The starting design is an 82-residue helical minibinder that rests mainly through its third helix on the target, a DUF2007 domain-containing protein from Flavobacteriaceae. All structures described here, and all gains, losses and ties in binding, are computed rather than measured.

Target sequence: MESSKFVLYTADNKYVVEYLLKQLILSDSITEALIFDNHEIAIGFRKMLATDCQLQCSINTYIE

Starting design: MKSFREELREELEELVDLLKERVEDPEKIEQVEEIVNKALGASPREMYRLVIMLYAMVYDQLGEEIKEKFEKIFRIIEEELQ

The predicted pose of the binder on its target:
Amino acid sequence: MESSKFVLYTADNKYVVEYLLKQLILSDSITEALIFDNHEIAIGFRKMLATDCQLQCSINTYIE
Amino acid sequence: MKSFREELREELEELVDLLKERVEDPEKIEQVEEIVNKALGASPREMYRLVIMLYAMVYDQLGEEIKEKFEKIFRIIEEELQ
């Protein structure tokens, strides 16, 4: 609640790790996931991946 | 002939000016400036990651002019990374 973090998660049980030079890296491990401190950034990133990669992601709260 | 760092600084400074015209939230502008400042001192690969994060942060506030500026910045960085 006070310090929310987010990750992007796919239907194939993968986490988005990196998107660079049109190269998308996914992982089974949440420890490798790209962590967002800001929900608006996560939303924008989700929209970008949907547009650029036709990849549908959910935004999941990451709890440490 | 401008260096990569000089050209990118000019483009990012113009981008910040454009974003200040559209983004009214001072905390968001502070975050924009922090990301840009970090990018200017980073490797080209980390710079690309940071600018992608910036693009995502302002995705709902893109106008045509701002989107074109981002696309130019991405091209400059991509050419350096080739």

Along binder helix 3, Tyr48 and Ile52 meet target Leu20, while Ile52, Met53, Tyr55, Ala56 and Met57 cover a target helix bearing Ile41, Gly44, Phe45 and Met48. Around this largely nonpolar patch, binder Lys28, Arg49 and Asp60 form salt bridges with target Glu40, Glu18 and Lys47, respectively. This design is the first lead. Below, residues belong to the binder unless assigned to the target.

## Design 1: positions 49 and 59

Arg49 to Met replaces the partner of target Glu18, and Tyr59 to Trp enlarges a loop residue lying against target Lys47. Predicted binding is reduced relative to the start. The complex cannot be modelled reliably; losing the charge at 49 may contribute, but the two effects cannot be separated.

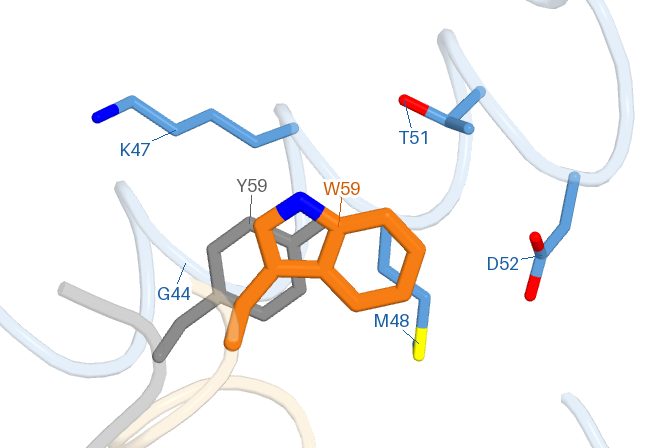
Tyr59 to Trp near target Lys47, Met48 and Thr51, with the old side chain in gray, the new one in orange and target residues in blue. In every panel, a dashed line is a polar contact in that particular model; the text counts only contacts that most of the models share.

## Design 2: position 52

Ile52 to Trp alters a helix 3 residue touching target Leu20 and Phe45. The design comes out behind in the prediction, with no dependable placement on the target. The large indole ring probably fits poorly in the space that isoleucine fills.

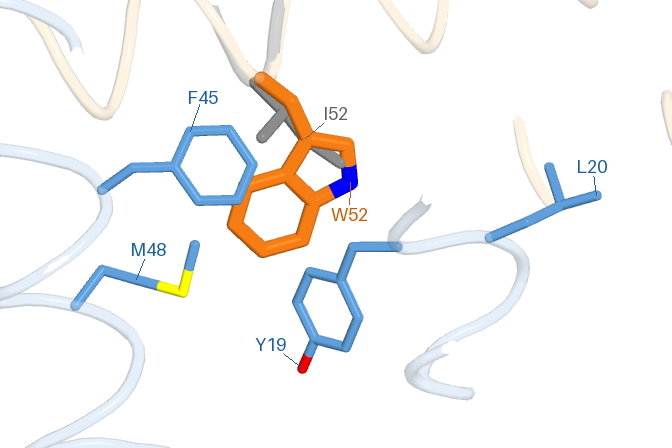
Ile52 to Trp among target Tyr19, Leu20, Phe45 and Met48.

## Design 3: positions 28, 45 and 81

Lys28 to His changes the helix 2 partner of target Glu40. It comes with Arg45 to Gln, at a residue grazing target Leu20, and Leu81 to Phe, at a helix 4 residue without lasting target contact. Computed binding goes down, and the binding geometry is uncertain. Histidine, shorter and mostly neutral, may pair less well with glutamate.

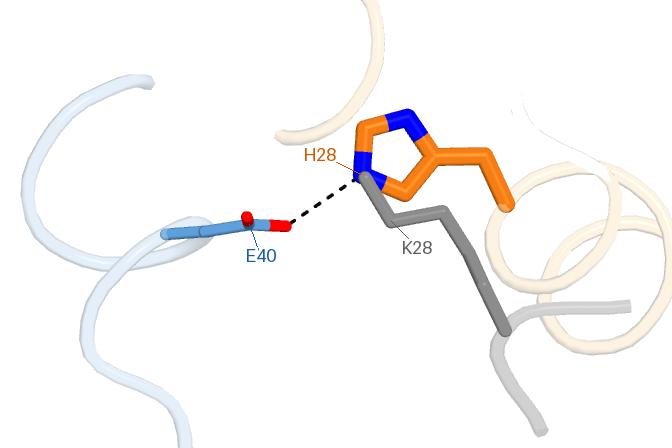
Lys28 to His beside target Glu40.

## Design 4: positions 28, 45 and 57

Lys28 to Leu, Arg45 to Lys and Met57 to Gln affect residues that meet target Glu40, Leu20 and Ile41, respectively. Predicted affinity is much lower. No trustworthy complex emerges, but leucine cannot form a salt bridge and glutamine would bring a polar group to a nonpolar contact, so either could be costly.

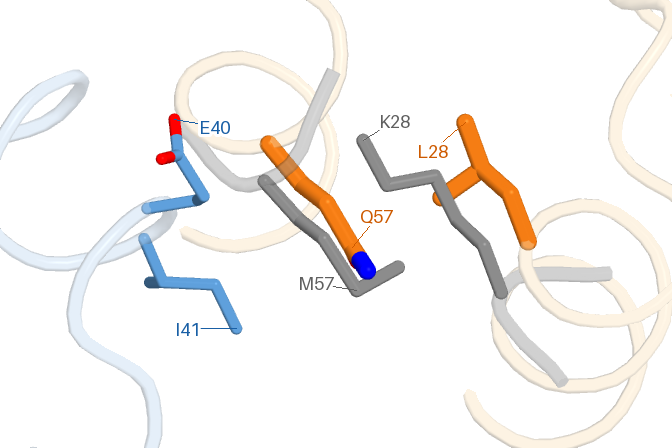
Met57 to Gln and Lys28 to Leu, with target Glu40 and Ile41.

## Design 5: positions 11 and 36

Glu11 to Asn in helix 1 and Val36 to Ile in helix 2 change residues that make no sustained contact with the target. Predicted binding is improved, and this design becomes the current lead. Both new residues also stay off the interface, although Tyr59 gains a hydrogen bond to target Thr51. The contacts do not explain how the replacements act.

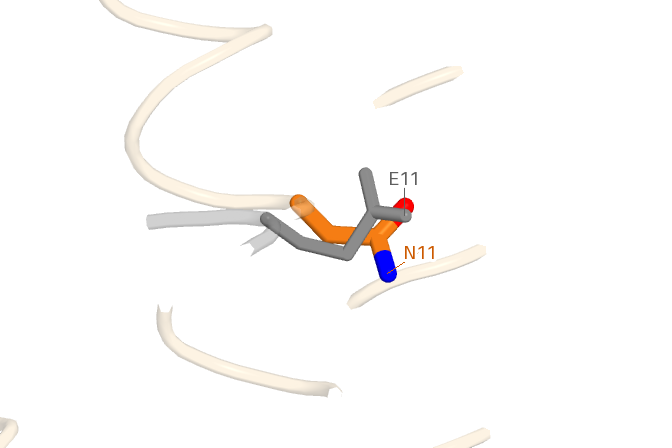
Glu11 to Asn, with no target residue near enough to draw.

## Design 6: positions 52, 53 and 59

Ile52 to Met and Met53 to Leu change two residues on target Phe45, with Met53 also reaching target Leu34 and Phe36. Tyr59 to Trp replaces the ring that meets target Lys47, Met48 and Thr51. Computed binding goes down sharply, and the new contacts cannot be assigned. Since both helix replacements remain hydrophobic, the central patch may be sensitive to shape.

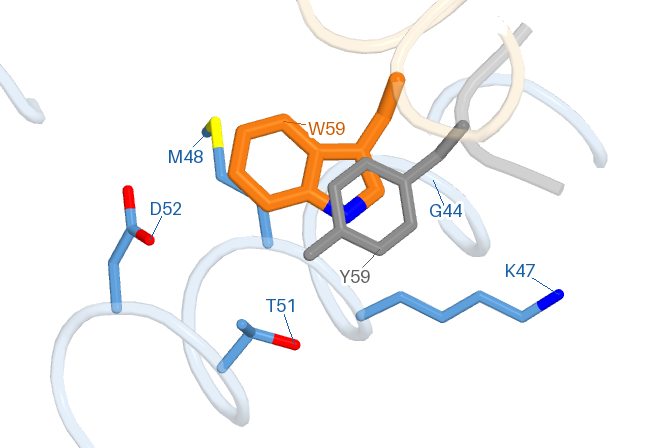
Tyr59 to Trp facing target Lys47, Met48 and Thr51.

## Design 7: positions 49, 55 and 59

This design combines Arg49 to Lys, Tyr55 to Lys and Tyr59 to Trp. Arg49 meets target Glu18 and Leu20, both tyrosines touch target Met48, and Tyr59 also contacts target Lys47 and hydrogen-bonds to target Thr51. The combination comes out ahead in the prediction and becomes the current lead.

Lys49 keeps the contact with target Leu20, while Arg45 takes over the salt bridge to target Glu18. Lys55 stays on target Met48, and Trp59 lies across target Lys47, Met48 and Thr51 without the hydrogen bond. Ile52 and Asp60 lose their packing against target Leu20 and Lys47, respectively. The broader ring and relocated salt bridge may compensate, though no single replacement can be credited. Evidently Trp59 can be accommodated, which points to its companions as the likelier problems in designs 1 and 6.

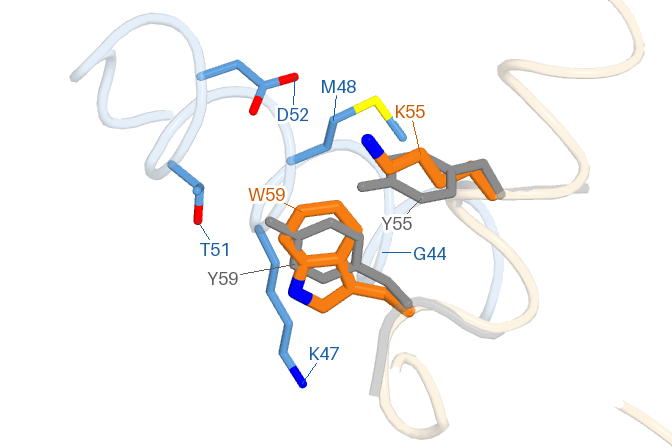
Tyr59 to Trp and Tyr55 to Lys, near target Lys47, Met48, Thr51 and Asp52.

## Design 8: positions 59 and 81

Trp59 to Phe shrinks the ring over target Lys47, Met48 and Thr51, and Leu81 to Phe enlarges a residue that now touches target Leu21. The pair is predicted to weaken binding. Both positions keep their partners, so the contacts offer no clear cause.

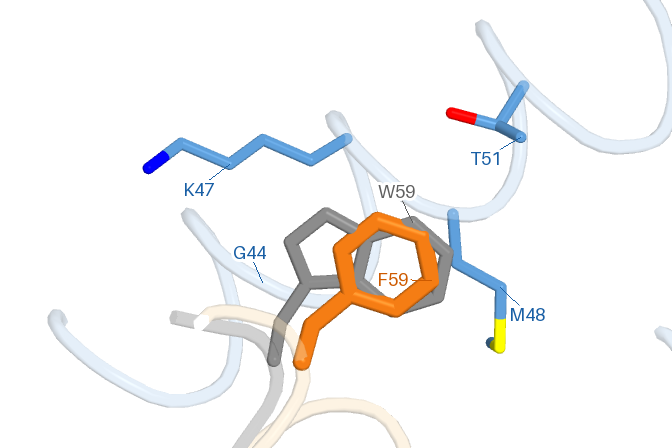
Trp59 to Phe beside target Gly44, Lys47, Met48 and Thr51.

## Design 9: position 48

Tyr48 to Glu puts an acid where a ring rests on target Leu20 and Leu21. Predicted binding is essentially unchanged, and the current lead is kept. Glu48 retains only target Leu21, Ile52 trades target Phe45 for target Leu20, and Arg45 loses its salt bridge. This end of the interface appears able to rearrange at little cost.

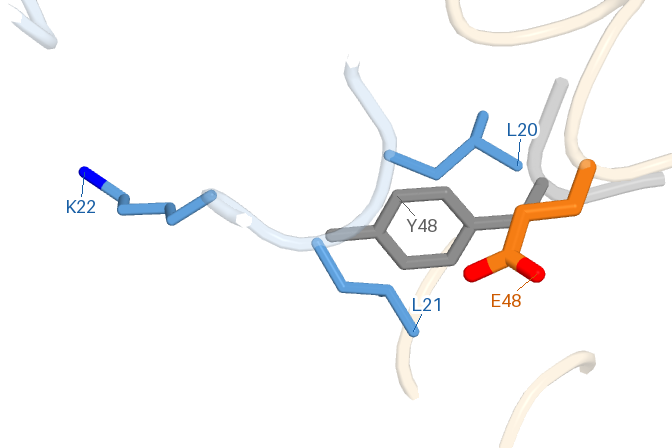
Tyr48 to Glu next to target Leu20, Leu21 and Lys22.

## Design 10: positions 48, 53 and 56

Tyr48 to Trp, Met53 to Phe and Ala56 to Trp add bulk along helix 3. Tyr48 touches target Leu20 and Leu21, Met53 meets target Leu34, Phe36 and Phe45, and Ala56 sits on target Gly44 and Phe45. The design falls far behind in the prediction and finds no settled position. Crowding is plausible, particularly where alanine faces glycine, a pairing that lets helices approach closely.

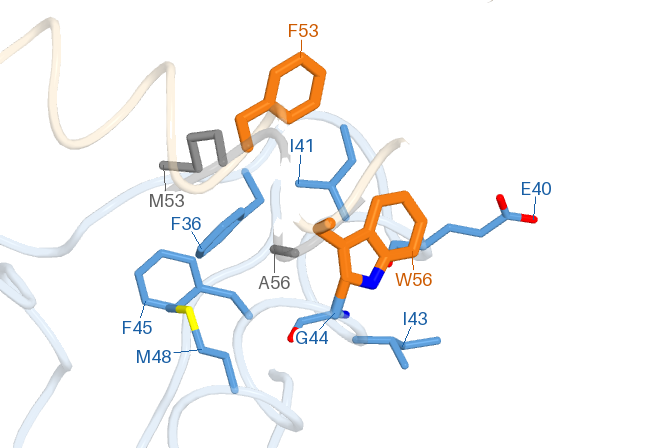
Ala56 to Trp and Met53 to Phe, among target Phe36, Ile41, Gly44 and Phe45.

## Design 11: position 56

Ala56 to Asn changes only the residue facing target Gly44 and Phe45. Predicted affinity is far lower, and no reliable complex results. This one replacement is enough for a large loss, probably because the amide lacks both room and hydrogen-bond partners between the helices.

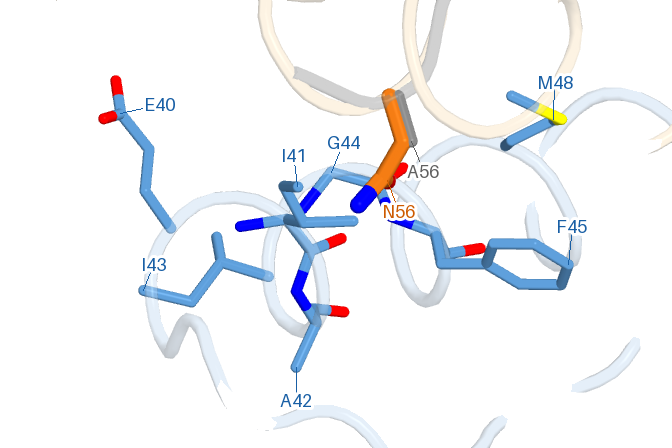
Ala56 to Asn, laid onto the current lead's pose, near target Ile41, Gly44 and Phe45.

## Design 12: positions 48, 55 and 56

Tyr48 to Ile, Lys55 to Glu and Ala56 to Leu alter contacts with the target's Leu20 and Leu21, its Met48, and its Gly44 and Phe45, respectively. Predicted binding is greatly reduced, leaving the interface unresolved. Leucine is nonpolar, so size alone may be a problem at 56, although the other replacements could contribute.

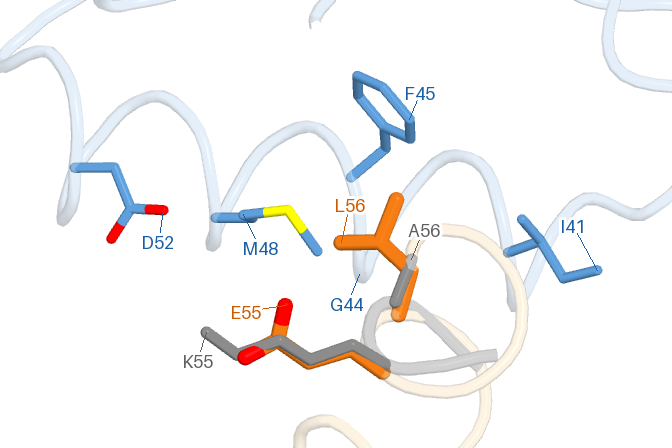
Ala56 to Leu and Lys55 to Glu, laid onto the current lead's pose, with target Gly44, Phe45, Met48 and Asp52.

## Design 13: positions 55 and 81

Lys55 to Tyr restores the original residue at target Met48, and Leu81 to Ile moves the branch in a side chain touching target Leu21. Computed binding goes down. Both contacts persist, leaving the loss unexplained, though design 8 also replaces Leu81 and also falls behind.

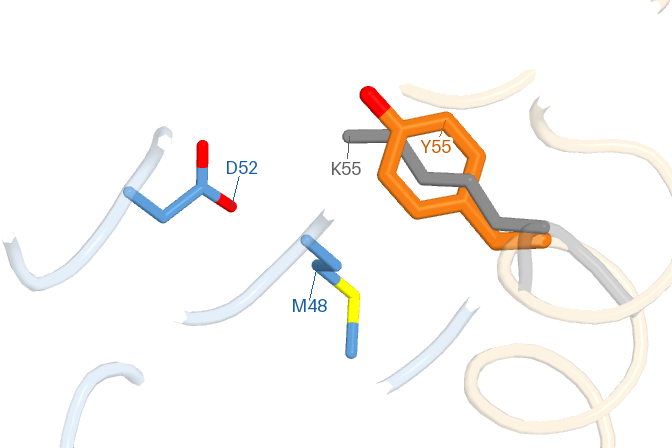
Lys55 to Tyr near target Met48 and Asp52.

## Design 14: positions 28, 57 and 59

Lys28 to His, Met57 to Glu and Trp59 to Val replace the partners of target Glu40, target Ile41 and the patch around target Lys47. Together they are predicted to weaken binding severely. The binder's placement is unclear, but Glu57 might repel target Glu40 just as the lysine is removed, and valine offers much less surface than tryptophan.

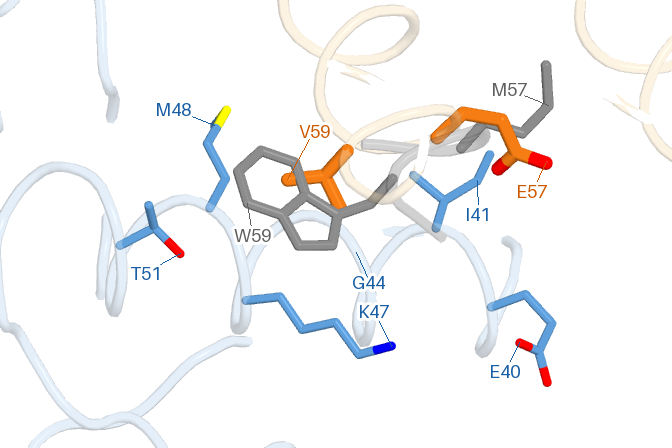
Trp59 to Val and Met57 to Glu, with target Glu40, Ile41, Lys47, Met48 and Thr51.

## Design 15: position 57

Met57 to Leu exchanges the flexible side chain on target Ile41 for a branched one. Predicted affinity is much higher, making this design the current lead. Leu57 touches both target Glu40 and Ile41, and Ala56 now also reaches target Ile41. Compact, nonpolar leucine probably seats the helices more snugly, consistent with the losses in designs carrying polar Gln or Glu here.

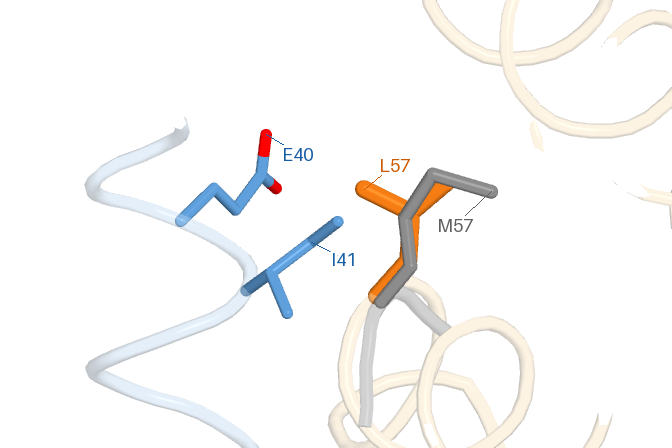
Met57 to Leu beside target Glu40 and Ile41.

## Design 16: positions 48, 53 and 56

Tyr48 to Met changes the residue on target Leu20 and Leu21, while Met53 to Phe and Ala56 to Gln change two that share target Ile41 and Phe45. Computed binding goes down steeply, with no convincing arrangement of the complex. The result again fits a shortage of room at 56, although Phe53 may also interfere.

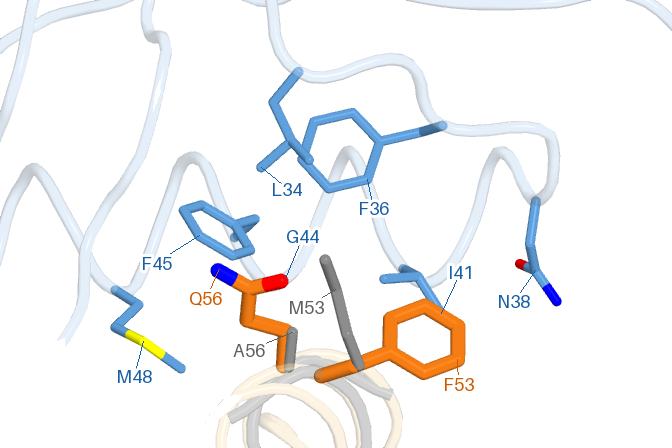
Ala56 to Gln and Met53 to Phe, laid onto the current lead's pose, among target Leu34, Phe36, Ile41, Gly44 and Phe45.

## The final design and what the target favors

Design 15 is the best overall, with predicted affinity far higher than at the start. It carries Glu11 to Asn, Val36 to Ile, Arg49 to Lys, Tyr55 to Lys, Met57 to Leu and Tyr59 to Trp.

Final design: MKSFREELRENLEELVDLLKERVEDPEKIEQVEEIINKALGASPREMYKLVIMLKALVWDQLGEEIKEKFEKIFRIIEEELQ

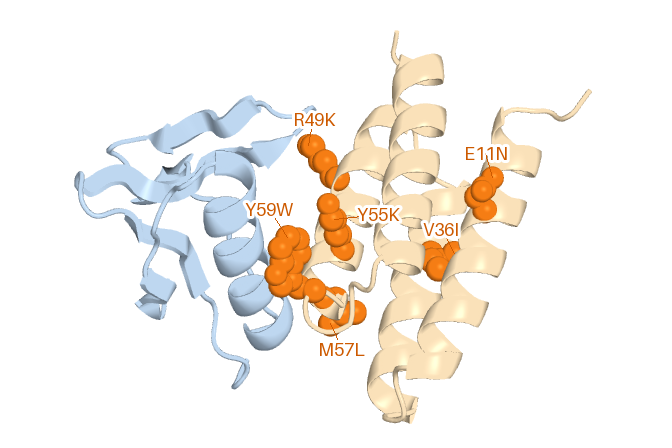
The final complex, with the target in pale blue, the binder in pale orange and side chains that differ from the start as orange spheres.

The predictions favor a closely fitted nonpolar face on helix 3: Ile52 against target Phe45 and Met48, Met53 among target Leu34, Phe36, Ile41 and Phe45, a small Ala56 opposite target Gly44, and Leu57 on target Ile41. Single replacements support the choices at 52, 56 and 57 most directly.

Around that core, combined replacements suggest a broad aromatic ring at 59, lysines at 49 and 55, and leucine at 81. Lys28 and Asp60 supply charges complementary to target Glu40 and Lys47, whereas Tyr48 and the salt bridge to target Glu18 seem less critical. The predictions disfavor bulky aromatics in the center, polar side chains at 57 and, most consistently, residues larger than alanine at 56.